# Designing a minibinder against an MmcQ/YjbR family protein

The target was an MmcQ/YjbR family DNA-binding protein from Acidobacteriota.

Target sequence: MNIEQLRKYCLSFQGATEDIKWGADLCFSVGAKMFCVTGADGGGGMSFKCTPQKFDELIERQGIDPAAYVGRYKWVHISNQKAVTPKELKDLIAESYRLVFDKLPPNVKKSIS

Starting binder sequence: GLSREEKKALLALHKKTLVKAKKMYKESKAAFYAFKAKASEKSEEDMDALEEMFVAVFRPQQRIKELQAAIKQLEKELQ

The two are predicted to dock like this:
């Protein structure tokens, strides 16, 4: 999945927006909370949120590393997309979106729905 | 292939970009630890904020590693 395919997929989620952060990262958000991050130039792999169980499973794979794990949910970083199939990657990103959306305040969820 | 002139230009660009990435990393890291010192582990809101702030630390850190590797390779090619 290249950067244009990733943009199209991430922006297909209801209420999803994109923004450049930290000087060079393309961030996809819903309700002002990030669910997927990649390099704005198409490099630097991609990072997204997952459950603790999925985190433990994914970080055992070559090409997937922990990115953030101080909160209730965890973030992984995929440096090599060969670690996942295209379908699996889409499912993981969709789950990241769902995890973020589900924690949004009710009034924010209503404004997106 | 890049020409010698193109490699020199890319090297200069990478060095400039590396300075920016290091600045961003330093700022994000300082902000993360400043907030962490005040954050409550019992607060989901605080832990969610720490999580996002840590992503802001991790991303420029990864970019620094990539730029340093690219700079080293270009310098080797230009010797």

Binding was never measured; every structure and outcome here was a computational prediction.

Trial 1. D48E, E52N, F54Y and V55A altered the binder's second helix. D48 had formed a salt bridge with target K103, E52 had hydrogen-bonded to the backbone of target M34, F54 had rested on target A68, and V55 on target W22, M34 and W75. Compared with the starting design, the set was predicted to reduce affinity greatly and was dropped. The binder could no longer be placed reliably, so no contacts explained the loss, though shrinking V55 may have removed important hydrophobic packing.

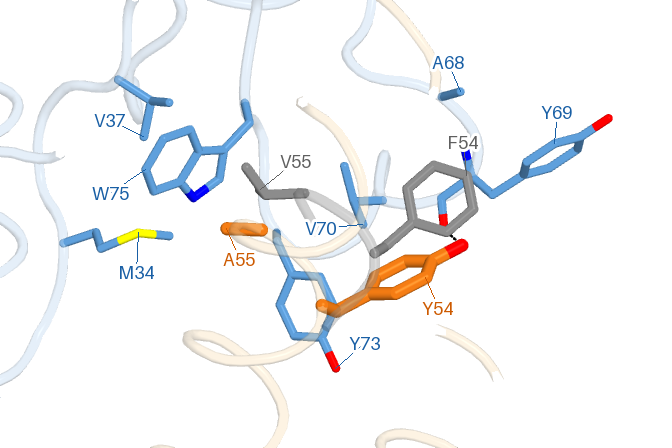
F54Y and V55A near target M34, A68, Y69 and W75, with old side chains gray, new ones orange and target residues blue. The close-ups each come from a single predicted structure, whose polar contacts are dashed; some don't hold up in repeat predictions, and the text doesn't count them.

Trial 2. M24D, E44D, F54S and A56S came together. M24 and A56 had touched target W22, E44 had paired with target R72, and F54 had met target A68. The variant likely tied on binding, and the starting sequence remained the working design. D24 only grazed target W22, S56 kept that contact, and D44 lost the salt bridge. S54 lay against target Y69 and V70, bonding to the former's backbone, while binder Y25, F32 and V57 also reached that tyrosine. Gains and losses may have cancelled.

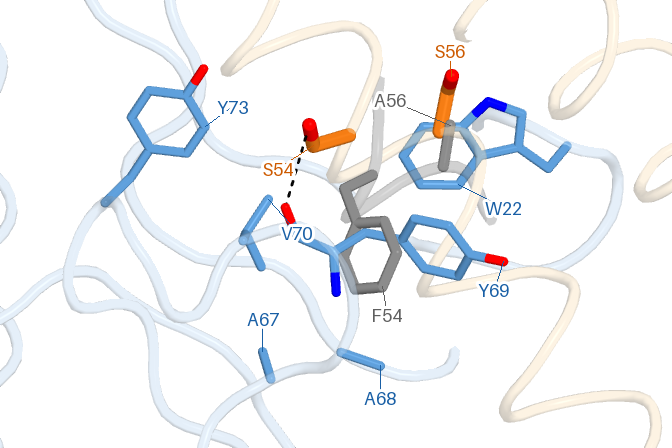
F54S and A56S with target W22, A68, Y69 and V70.

Trial 3. R59W replaced a second-helix arginine that had lain against target W22, D25, V37 and T38, with a salt bridge to D25 and hydrogen bonds to S47 and the G44 backbone. The substitution was likely detrimental to binding and was not kept. Tryptophan preserved the packing and the bond to target S47, but lost the salt bridge and backbone bond, and binder E52 let go of target M34. Bulk apparently could not replace arginine's charge and hydrogen-bond donors.

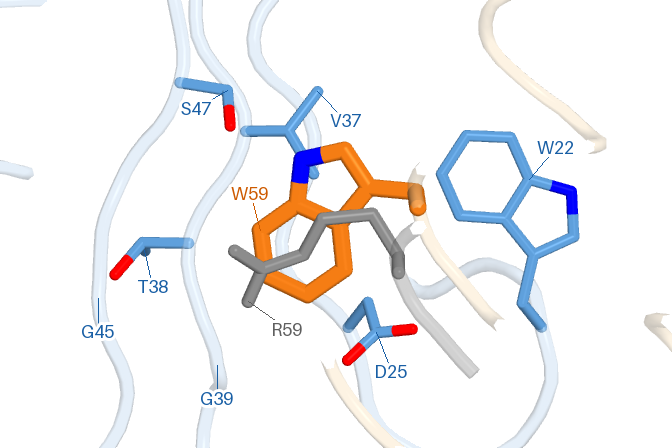
R59W among target W22, D25, V37, T38 and S47.

Trial 4. M24F and E51R changed one residue in each helix. M24 had touched target W22, while E51 had formed a salt bridge with target K49, leaned on target Y73 and W75, and hydrogen-bonded to the latter. Predicted binding fell sharply, and the pair was discarded. No dependable bound structure emerged. Putting a positive charge beside target K49 was a plausible cause, although M24F could have contributed.

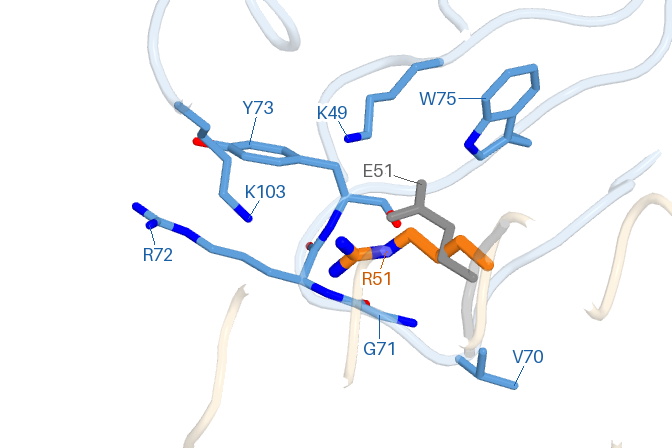
E51R laid onto the earlier design's pose, near target K49, Y73 and W75.

Trial 5. E44D shortened the partner of target R72, and F58P replaced a ring that had rested on target A67 and H77. The resulting binder was expected to stick far less well than the working design and was set aside. Its position on the target was uncertain. Because E44D had been tolerated within trial 2, suspicion fell on proline, which lacks the backbone hydrogen needed for helical bonding and may have distorted the second helix.

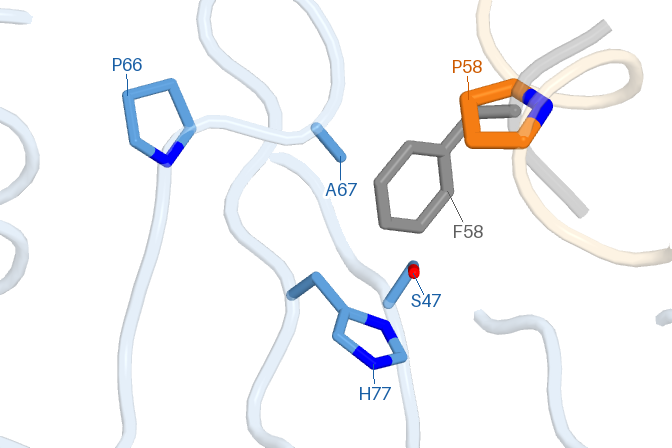
F58P beside target A67 and H77.

Trial 6. S28N changed a first-helix residue with no lasting target contact, and F54A removed the ring beside target A68. The calculation suggested better binding, and both entered the working design. N28 only brushed target W22, whereas A54 settled against target Y69 and V70. Binder Y25 and Y33 also engaged target Y69, although binder R63 lost its bonds to target A24 and D25. As with serine in trial 2, a small residue at 54 may have let the first helix reach that tyrosine, but neither substitution was tested alone.

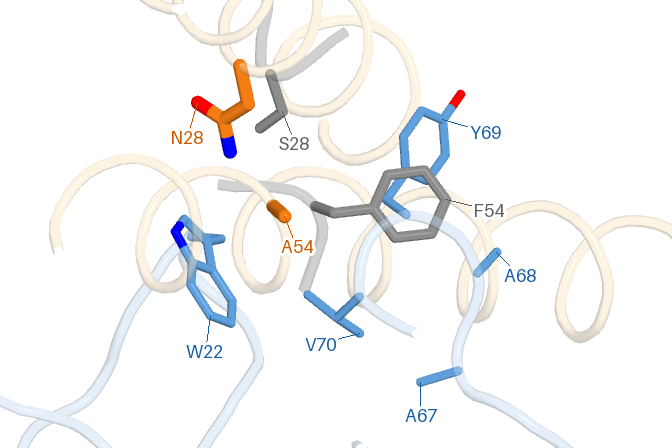
F54A and S28N with target W22, A68, Y69 and V70.

Trial 7. E51L and F58L put leucines where E51 had engaged target K49, Y73 and W75 and where F58 had covered target A67, A68 and H77. The pair was predicted to reduce affinity greatly and was rejected. L51 touched both aromatic residues but could form neither the salt bridge nor the hydrogen bond. L58 made only glancing contacts, and binder R59 lost its bond to target S47. Lost polar bonds and looser packing could both have mattered.

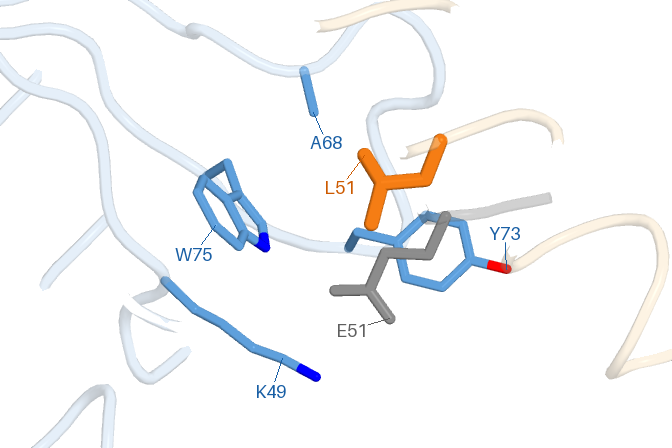
E51L beside target K49, Y73 and W75.

Trial 8. E52Q neutralized a second-helix glutamate that had touched target K33 and hydrogen-bonded to the target M34 backbone. It likely beat the working design on binding and was carried forward. Q52 kept both interactions and added packing against target M34, while binder E66 reached target G44. An amide can donate as well as accept hydrogen bonds and costs less to bury than a carboxylate, which may have suited this spot against the target's backbone.

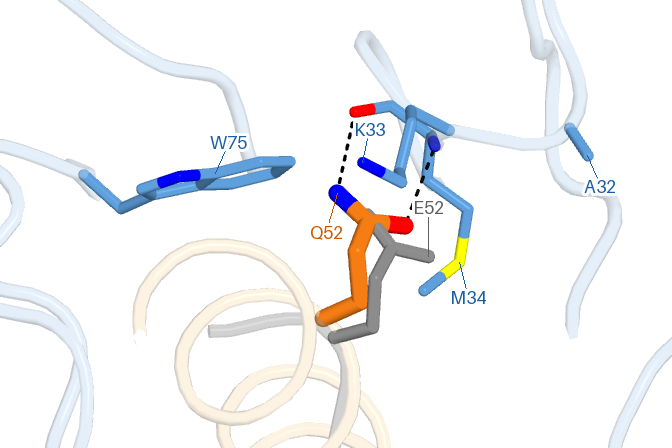
E52Q with target A32, K33, M34 and W75.

Trial 9. F32M and V55Y replaced a first-helix residue that had skimmed target Y69 and a valine seated on target M34 and W75. Together they were likely very detrimental to binding, and neither was kept. M32 met target Y69, and Y55 extended to target W22, V37, S47 and V70. However, binder E51 lost packing with target K49, and binder Q52 lost its contact with target K33 and its backbone hydrogen bond. The large ring may have gained contacts by displacing its neighbors.

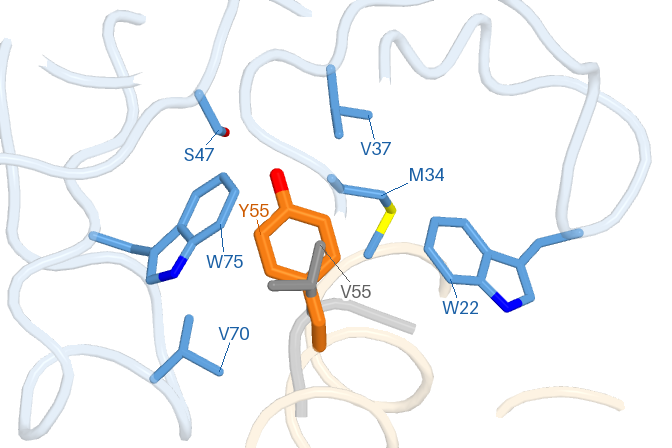
V55Y among target W22, M34, V37, S47 and W75.

Trial 10. V55W and R63K changed the valine on target M34 and W75 and an arginine that by then paired with target D41. Modelled binding dropped steeply, leaving the working design unchanged. W55 spread across the same surface as the tyrosine had, and K63 scarcely reached target A24. Binder E51 and Q52 again lost contacts, and binder D48 separated from target K103. The repeated pattern suggested crowding at 55, though neither trial isolated it.

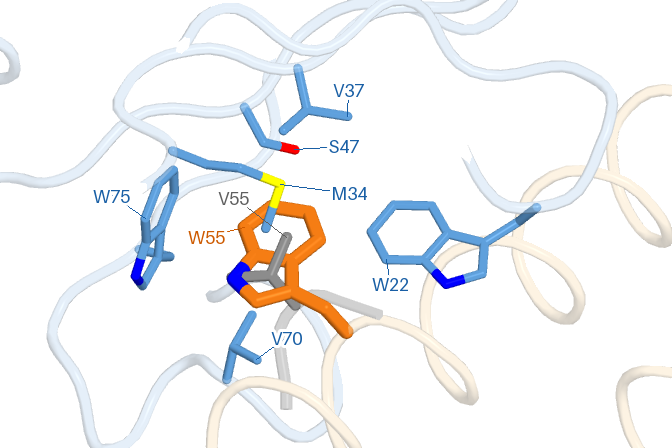
V55W among target W22, M34, V37, V70 and W75.

Trial 11. A21R lengthened a first-helix residue with no stable target contact, and Q62V replaced a second-helix glutamine lying on target H77. This binder was predicted to stick better and became the working design. R21 reached target G23, and V62 touched target G44 as well as H77. Binder R63 also regained its salt bridge with target D25. Added reach and a compact nonpolar fit against glycine-bearing loops may both have helped.

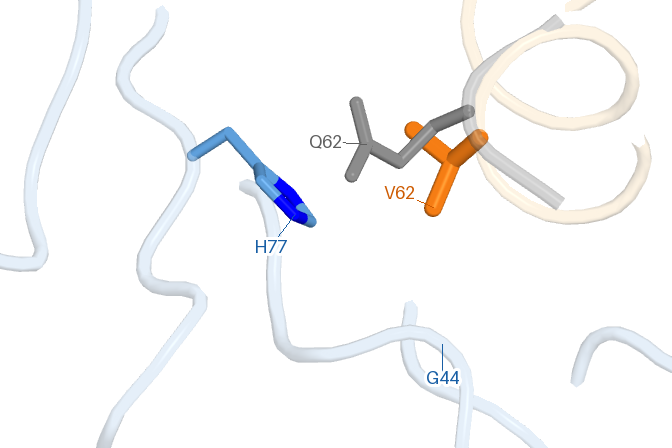
Q62V beside target G44 and H77.

Trial 12. F58L and R59Y altered adjacent residues. F58 had covered target A67, A68 and H77, and R59 had bonded to target D25, G44 and S47. The prediction pointed to much poorer binding, so both were dropped. L58 no longer reached target H77. Y59 found hydrogen bonds to the backbone of target G39 and G45 but offered no charge to D25. As in trial 3, an aromatic ring seemed a poor replacement for arginine, with F58L possibly adding to the loss.

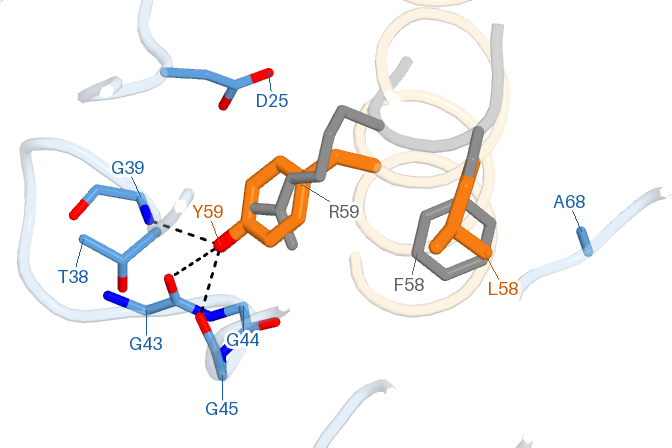
R59Y and F58L with target D25, G39, G45 and A68.

Trial 13. M24V, E44A, M47Q and L50A were combined. M24 had touched target W22, E44 no longer had a steady partner, and M47 and L50 had only grazed target Y73. The set was predicted to enhance affinity and was adopted. V24 stayed on target W22, Q47 hydrogen-bonded to target Y73, and binder E41 paired with target R72; the alanines made little or no contact. The new polar bonds offered a plausible explanation, without singling out one substitution.

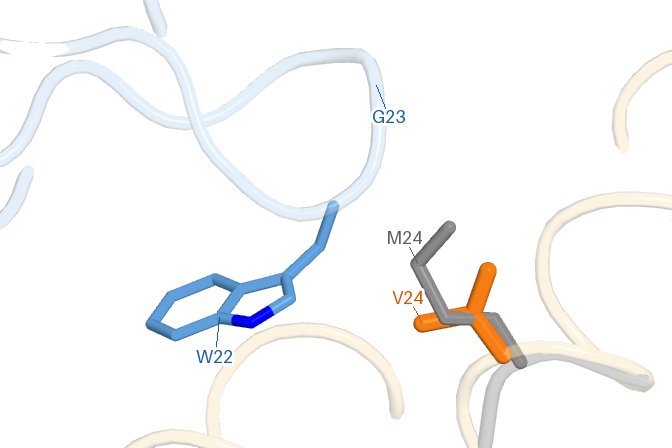
M24V beside target W22 and G23.

Trial 14. F58Q put a polar side chain in place of the ring on target A67, A68 and H77. It likely tied with the working design on binding, and phenylalanine stayed. Q58 still lay against both alanines and hydrogen-bonded to target S47 and H77, while binder R63 lost its salt bridge with target D25. Polar bonds apparently compensated for the missing ring, something leucine could not have done.

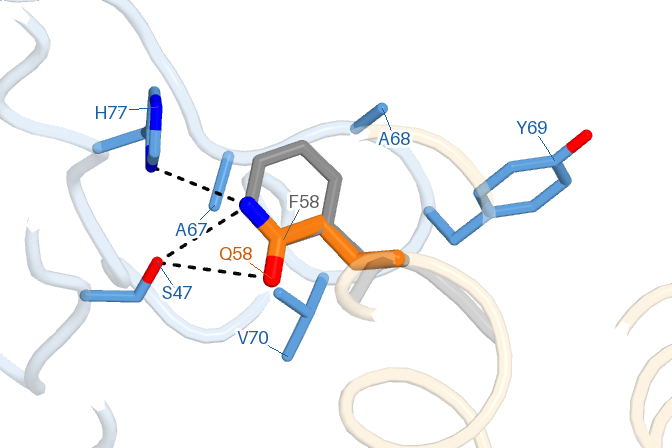
F58Q with target S47, A67, A68 and H77.

Trial 15. N28Q lengthened a first-helix amide that had only brushed target W22. It was likely neutral for binding and was not retained. Q28 remained just as marginal, and some contacts shifted elsewhere, with binder R21 moving from target G23 to target A24 and D41. Amide length seemed to matter little at this edge of the interface.

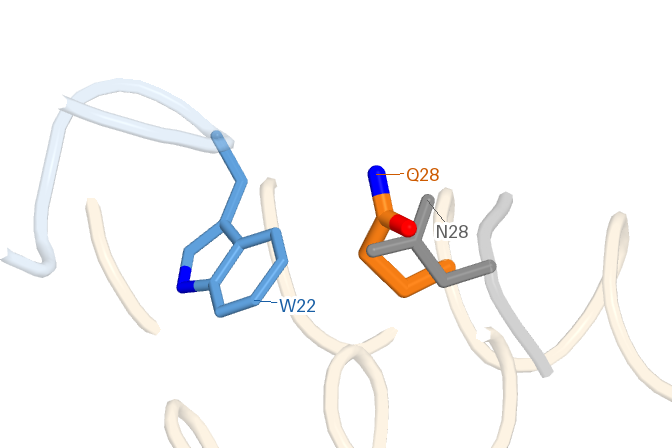
N28Q near target W22.

Trial 16. Y25I and A49K replaced a tyrosine that had both packed against and hydrogen-bonded to target Y69, and an alanine in faint contact with target K33. Computed binding declined, and the pair was rejected. I25 made no lasting contact, and the new lysine hardly touched target K33. Binder K29 picked up a bond to target Y69, but binder D48 lost its salt bridge. Removing the tyrosine, or bringing two lysines near each other, could have been responsible.

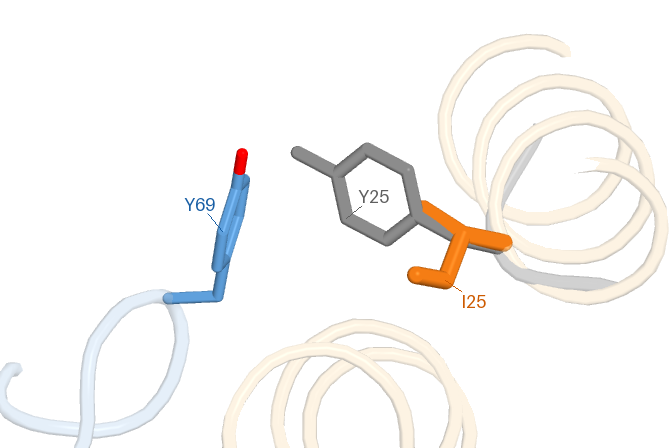
Y25I near target Y69.

Trial 17. D48N, E51L, V55A and R63L ran along the second helix. D48 had paired with target K103, E51 with target K49, and R63 with target D25 and D41, while V55 had sat on target M34 and W75. This binder was expected to stick far less well than the working design and was discarded. No trustworthy bound arrangement was found. Stripping charge pairs while shrinking the central valine probably removed too much, though the individual effects could not be separated.

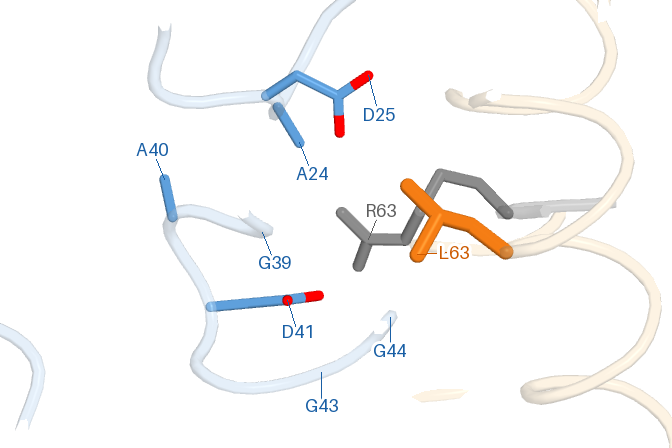
R63L near target A24, D25, D41 and G44.

The best design overall came from trial 13. It carried A21R, M24V, S28N, E44A, M47Q, L50A, E52Q, F54A and Q62V, had a confidently modelled interface, and was predicted to bind far better than the starting design.

Final binder sequence: GLSREEKKALLALHKKTLVKRKKVYKENKAAFYAFKAKASEKSAEDQDAAEQMAVAVFRPQVRIKELQAAIKQLEKELQ

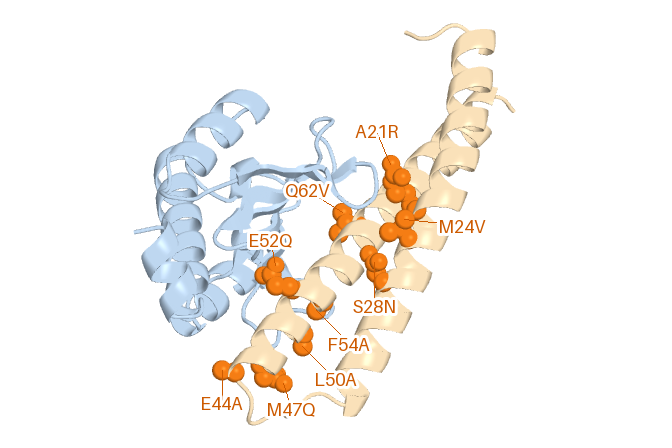
The whole final complex, with the target pale blue, the binder pale orange and side chains that differ from the start as orange spheres.

The predictions favored an interface carried by the binder's second helix, with charges matched to the target: glutamate at 51 for target K49 and W75, and arginine at 59 for target D25, G44 and S47. Binder D48 and R63 supplied flanking salt bridges, though neither was changed alone. Between them, the favored residues were a neutral glutamine at 52, a modestly sized valine at 55, and a side chain at 58 able to engage target H77, either phenylalanine or glutamine.

With less certainty, because the substitutions came in groups, the predictions favored a small residue at 54 with tyrosine at 25 around target Y69, valines at 24 and 62, arginine at 21, and glutamine at 47 for target Y73. They disfavored designs that removed or reversed the charge at 51, put an aromatic ring at 55 or 59, shrank 55 to alanine, or placed proline or leucine at 58. Extra contacts from one large side chain did not improve predicted binding when its neighbors lost theirs.